The target is a transposase helix-turn-helix domain-containing protein from the beetle Acanthoscelides obtectus, possibly just one domain of it. The site is a largely helical surface with adjoining loops. All structures and outcomes here are model predictions, not experimental results.

Target: MINICRKSFGEFYHLYRDARKYPEKFYEYLRMSKESFDLLLSHLDPYLCGIGTNFRERISAEQRLVITLRFLATGESYRSLALHFRLGVATVSNIVNHTCMVIWDTMKSDYLPKPTQATLG

Starting 64-residue minibinder: DDDDDDEDDELIDLLIERVGKYSKRDKRILEKRKKRAKNNPRRKKQLKMNAYILLYIGYLKSKQ

A model of the two together, with the target as the first chain:
Amino acid sequence: MINICRKSFGEFYHLYRDARKYPEKFYEYLRMSKESFDLLLSHLDPYLCGIGTNFRERISAEQRLVITLRFLATGESYRSLALHFRLGVATVSNIVNHTCMVIWDTMKSDYLPKPTQATLG
Amino acid sequence: DDDDDDEDDELIDLLIERVGKYSKRDKRILEKRKKRAKNNPRRKKQLKMNAYILLYIGYLKSKQ
Repeated sequence: MINICRKSFGEFYHLYRDARKYPEKFYEYLRMSKESFDLLLSHLDPYLCGIGTNFRERISAEQRLVITLRFLATGESYRSLALHFRLGVATVSNIVNHTCMVIWDTMKSDYLPKPTQATLG
Repeated sequence: DDDDDDEDDELIDLLIERVGKYSKRDKRILEKRKKRAKNNPRRKKQLKMNAYILLYIGYLKSKQ
């Protein structure tokens, strides 16, 4: 699909979408099953939708999570991710940092104590 | 700054070890990033957050 826009050539539309069709590819791509990914996304979706100042880019919660998990699973730099996803480097950095904060805030009460800036009490 | 470095290293090592209980691959990636974060406090803060998130993901996988 080449109708337009940078995003239609990016990794999200070519690799991630294809990987969702094949469980083994999906696991290899994100280092988790499609079911685990969808469960995680369902927890985060209310907090990822419509946030930030990037409304004009319309980067979905699903894409934000994919980018963040690729960062974690592959050790890629923000610049490398930006190239592969056809986004600005600052956009990728903001997505990864914000999504990590959302994940952290969502799970801290259920799984981990808050470790850092705040009191650990 | 040296004191902050020591605290970060101890916490980071603990987190990396715990991540390894869920995934040797994720542990290896974190260890490589730790080496690259040497003497870089901002990268160490990111590394800590990454490790906590990987622990949560491991927890979610174990609940399936």

Initially, the binder's second helix lay against target residues 71 to 76, while its third covered a hydrophobic stretch including Leu72, Cys100, Ile103, Trp104 and Met107. Below, substituted positions are the binder's, and the residues they touch are the target's.

Trial 1 changed arginine 33 to tyrosine and tyrosine 59 to tryptophan. Arg33 had hydrogen-bonded to the backbone of Phe71, Gly75 and Glu76, and Tyr59 had touched Tyr111. In silico, affinity was on par with the starting design, which stayed the running best. The pose shifted, Tyr33 bonded to the Ala73 backbone, and Trp59 added Asp110, perhaps offsetting the lost bonds.

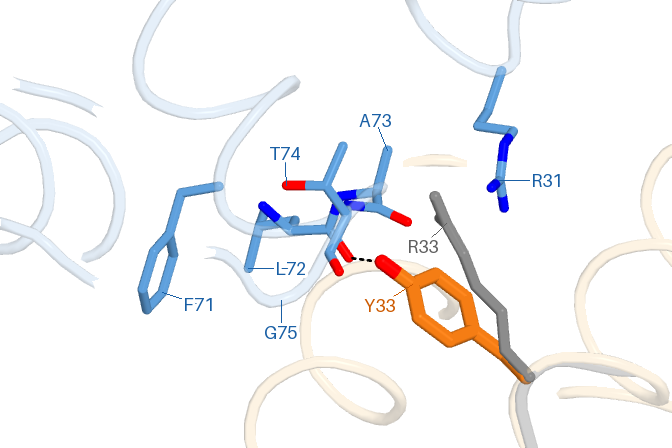
Arginine 33 to tyrosine near target Phe71, Ala73 and Gly75, with the old binder overlaid on the new pose (old side chain gray, new orange, target blue). Only one of the repeated predictions is pictured each time, with dashes for its possible hydrogen bonds; the text counts only contacts that most of the models share.

Trial 2 changed methionine 49 to isoleucine and tyrosine 56 to valine. Met49 had rested on Cys100, and Tyr56 on Met107 and Tyr111. The complex was predicted to form less readily. No reliable pose emerged, though two beta-branched residues may suit this helix poorly.

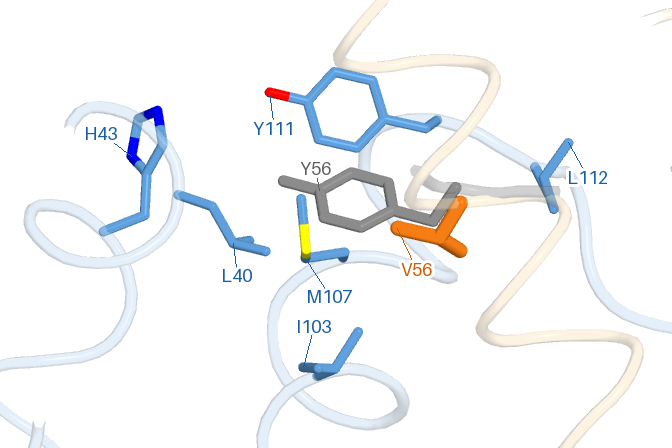
Tyrosine 56 to valine near target Ile103, Met107 and Tyr111.

Trial 3 changed tyrosine 22 to phenylalanine and isoleucine 57 to asparagine. Tyr22 had no lasting partner, while Ile57 had touched Met32. Together they impaired predicted binding and left the pose uncertain. Placing a polar amide against methionine may have been costly.

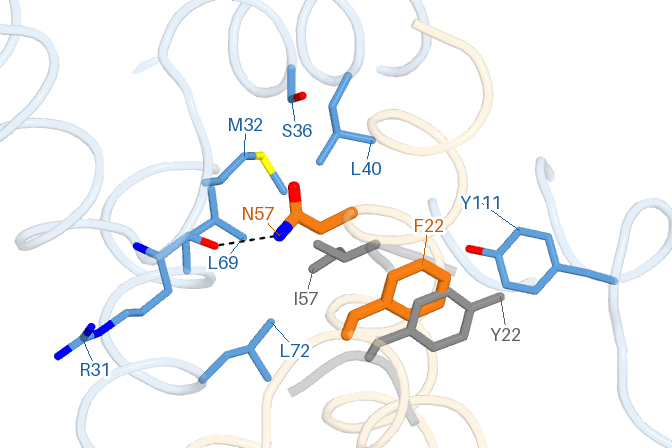
Isoleucine 57 to asparagine and tyrosine 22 to phenylalanine, with target Met32, Leu40 and Tyr111.

Trial 4 changed asparagine 50 to histidine and isoleucine 57 to leucine, where the old residues had touched Leu72 and Met32 respectively. Predicted affinity rose, and this became the running best. His50 reached Phe71 as well as Leu72, and Leu57 kept Met32. The ring plausibly offered more packing surface, but neither substitution was tested alone.

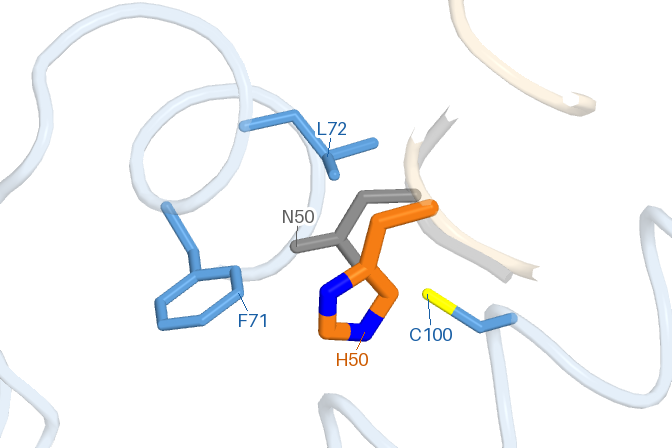
Asparagine 50 to histidine beside target Phe71 and Leu72.

Trial 5 changed aspartate 3 to glutamate and isoleucine 29 to methionine. Asp3 lacked a steady contact, whereas Ile29 had lain across Ala73, Thr74 and Gly75. The modelled grip was looser than before. Met29 kept only Gly75, and binder Arg33 lost its bond to Glu76, suggesting that isoleucine's shape helped seat this helix.

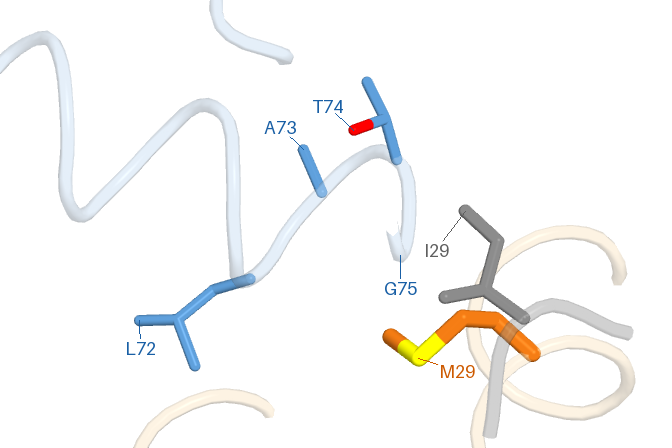
Isoleucine 29 to methionine beside target Ala73, Thr74 and Gly75.

Trial 6 changed only tyrosine 56 to leucine, at a position that had touched Met107. The prediction was an improvement, making this the running best. Leu56 met Leu112, while binder His50 gained a hydrogen bond to Asn97, Ile53 reached Trp104, and Leu54 reached Leu72. Losing the bulky ring probably let the helix settle closer.

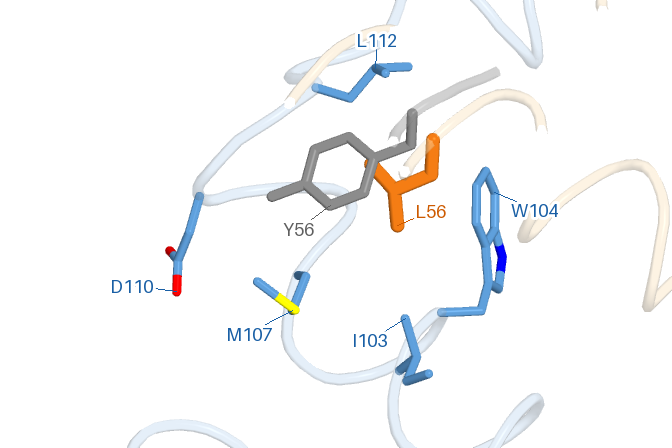
Tyrosine 56 to leucine near target Trp104, Met107 and Leu112.

Trial 7 changed isoleucine 29 to leucine, again at the contact with Ala73, Thr74 and Gly75. Computed affinity declined sharply. Leu29 missed Ala73, and the bonds from binder Arg33 to Glu76 and binder His50 to Asn97 disappeared. As the two side chains are isomers, branching near the backbone apparently mattered.

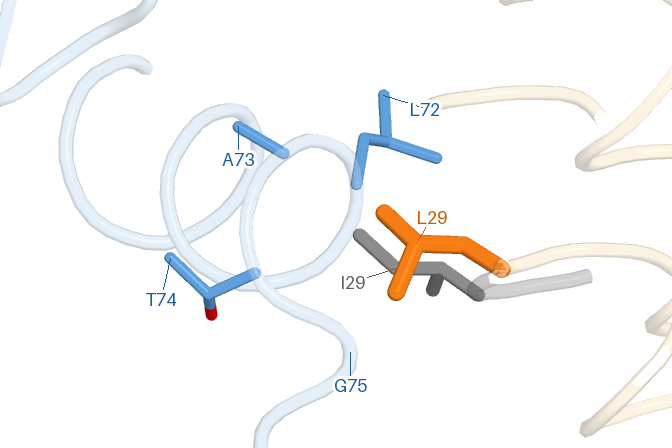
Isoleucine 29 to leucine beside target Ala73, Thr74 and Gly75.

Trial 8 changed leucine 11 to phenylalanine and leucine 60 to glycine, where the leucines had touched Leu120 and Tyr111 respectively. The complex was expected to form less readily. Neither new residue held a contact, the pose shifted, and binder Lys61 left Arg31 and Met32. Glycine offers no side chain and destabilizes helices, which may have contributed.

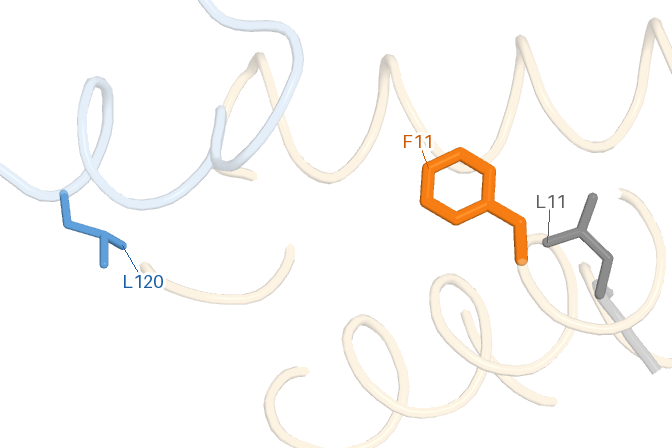
Leucine 11 to phenylalanine near target Leu120.

Trial 9 changed arginine 36 to histidine and tyrosine 59 to leucine. Arg36 had no consistent partner, and Tyr59 had touched Tyr111 and Leu112. The pair had essentially no effect on predicted binding and was not kept. Neither replacement engaged the target, although binder Leu56 gained Trp104, so the ring at 59 seemed dispensable.

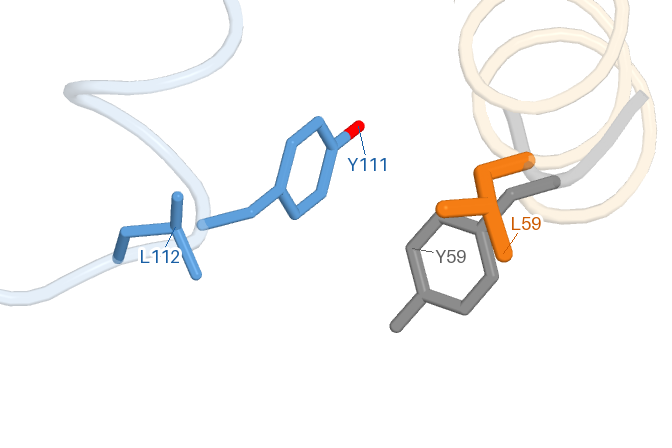
Tyrosine 59 to leucine near target Tyr111 and Leu112.

Trial 10 changed leucine 11 to methionine and isoleucine 53 to alanine. Leu11 had touched Leu120, and Ile53 had sat against Cys100, Ile103 and Trp104. Modelled affinity rose, and both were carried forward. Met11 had no stable contact, but Ala53 kept Cys100 and Ile103, and binder Leu56 gained Ile103 and Met107. A smaller residue at 53 may have allowed a closer approach, though it was not tested separately.

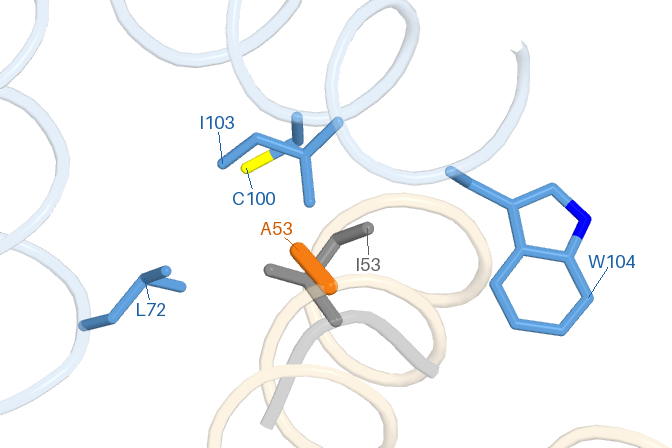
Isoleucine 53 to alanine facing target Cys100, Ile103 and Trp104.

Trial 11 changed leucine 54 to phenylalanine and tyrosine 59 to phenylalanine, at the contacts with Leu72 and Tyr111 respectively. The predicted grip was much looser. Both kept their partners and Phe59 added Leu112, but binder His50 lost Leu72. Since position 59 had tolerated other residues, crowding at 54 was the likelier cause.

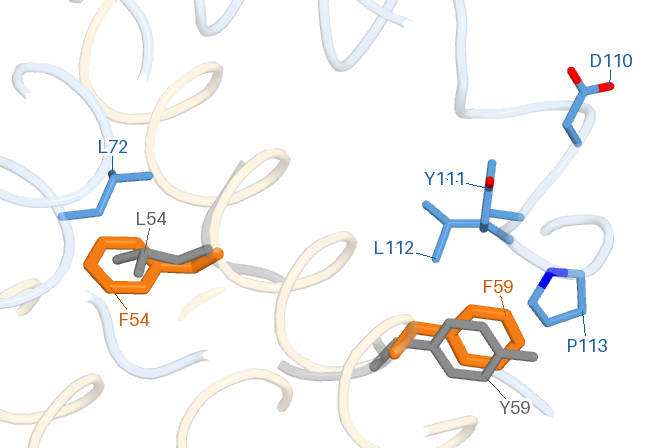
Tyrosine 59 and leucine 54 each to phenylalanine, with target Leu72, Tyr111 and Leu112.

Trial 12 changed arginine 33 to isoleucine and tyrosine 52 to valine. Arg33 had bonded to the Phe71 and Glu76 backbone, and Tyr52 had touched Trp104. The prediction was a steep decline. In a different pose, Val52 met Cys100, Ile103 and Trp104, while Ile33 held nothing. Isoleucine's side chain cannot hydrogen-bond, so an anchor was probably lost.

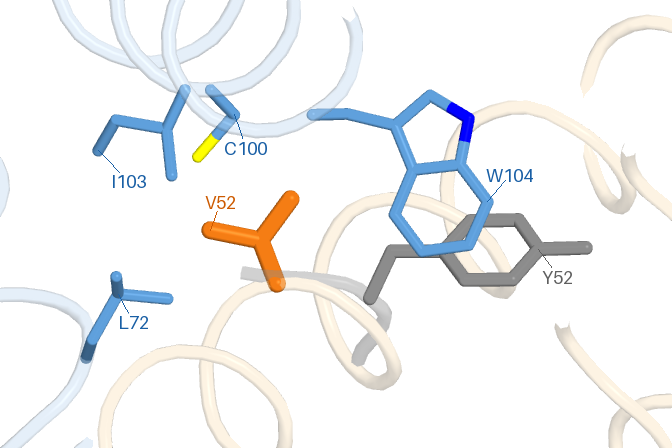
Tyrosine 52 to valine near target Cys100, Ile103 and Trp104.

Trial 13 changed glutamine 46 to phenylalanine and alanine 53 to leucine. Gln46 had touched Asn97, and Ala53 had faced Cys100 and Ile103. In silico, affinity fell far below the running best, with no dependable pose. Leucine may have been too bulky, or phenylalanine ill suited to a polar neighbour.

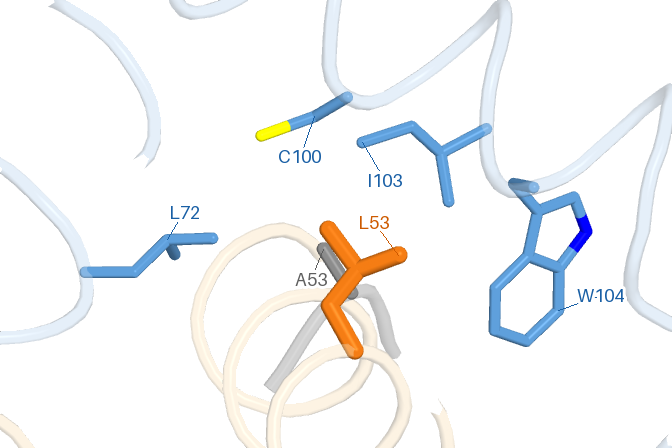
Alanine 53 to leucine near target Cys100 and Ile103.

Trial 14 changed arginine 33 to phenylalanine and glutamine 46 to lysine, at the backbone bonds to Phe71 and Glu76 and the contact with Asn97. The modelled complex formed less readily. Lys46 kept Asn97, and Phe33 lay against Phe71 and Gly75 without hydrogen bonds. Packing alone apparently could not replace them.

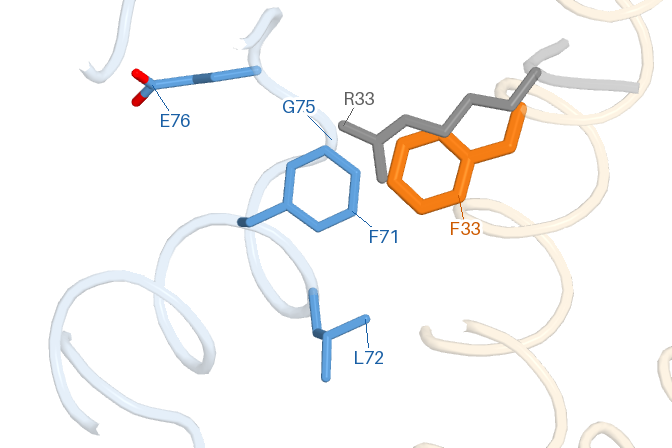
Arginine 33 to phenylalanine near target Phe71, Gly75 and Glu76.

Trial 15 changed arginine 33 to leucine and alanine 53 to tyrosine, which had engaged the Phe71 to Glu76 segment and the Cys100 and Ile103 patch respectively. The pair severely impaired predicted binding, and no trustworthy pose remained. Lost hydrogen bonds at 33, crowding at 53, or both could explain it.

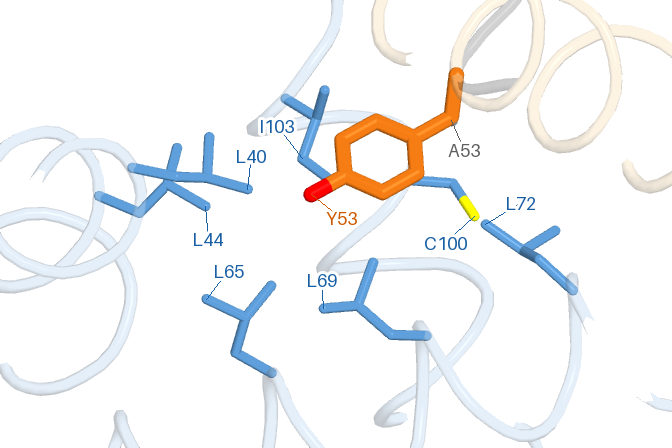
Alanine 53 to tyrosine, overlaid on the earlier design's pose, near target Leu72, Cys100 and Ile103.

Trial 16 changed tyrosine 52 to lysine and leucine 60 to isoleucine. Tyr52 had rested on Trp104, and Leu60 had only grazed Met107. Computed affinity rose, giving a new running best. Lys52 kept Trp104 and bonded to the Leu120 backbone, Ile60 met Met107 and Tyr111, and binder Met11, Leu14 and Leu15 gathered around Leu120. Either substitution may have helped secure this end of the target.

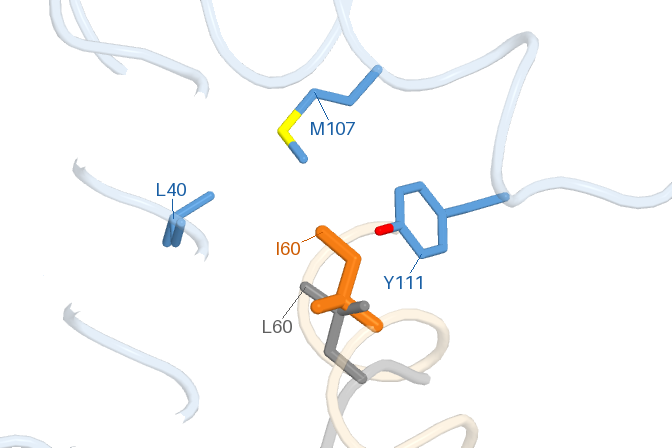
Leucine 60 to isoleucine near target Met107 and Tyr111.

Trial 17 changed leucine 56 to arginine, where leucine had touched Ile103, Trp104, Met107, Lys108 and Leu112. The predicted grip was far looser. Arg56 bonded to the Trp104 backbone, but the pose shifted, and Lys108, Leu112 and the first helix's contacts with Leu120 were lost. A long, charged side chain probably fitted this mostly hydrophobic patch poorly.

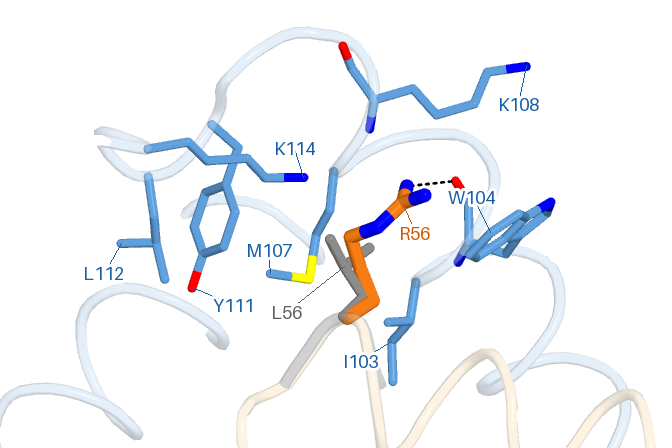
Leucine 56 to arginine near target Trp104, Met107 and Leu112.

The best design overall came from trial 16, with a confidently modelled interface and far better predicted binding than the start. It carried Met11, His50, Lys52, Ala53, Leu56, Leu57 and Ile60.

Final sequence: DDDDDDEDDEMIDLLIERVGKYSKRDKRILEKRKKRAKNNPRRKKQLKMHAKALLLLGYIKSKQ

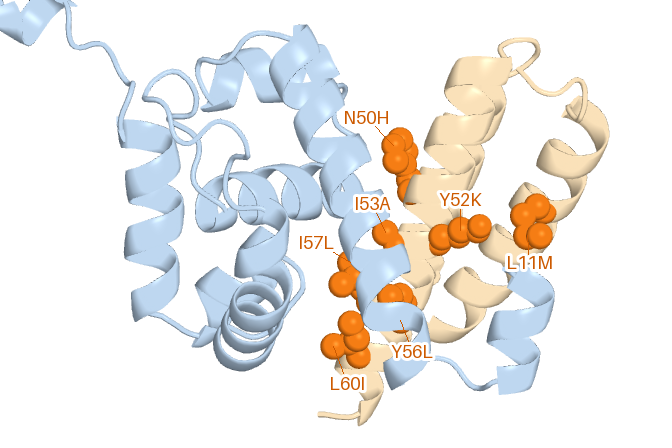
The final complex, with the target pale blue, the binder pale orange and side chains differing from the start as orange spheres.

For this target, the predictions favor a third helix with modestly sized hydrophobic side chains: leucine at 56 against Ile103, Trp104 and Met107, alanine at 53 facing Cys100, leucine at 54 on Leu72, and isoleucine at 60 against Met107 and Tyr111. Around these they favor histidine at 50, bonding to Tyr78 and Asn97, and lysine at 52, reaching Leu120 alongside the first helix's hydrophobic residues. The second helix did best with isoleucine at 29 and a backbone-bonding side chain at 33, preferably arginine.

The clearest things to avoid, each tested alone, are leucine at 29 and arginine or the original tyrosine at 56. Paired substitutions also argue, less firmly, against bulk at 53 or 54, purely hydrophobic residues at 33, asparagine at 57 and glycine at 60.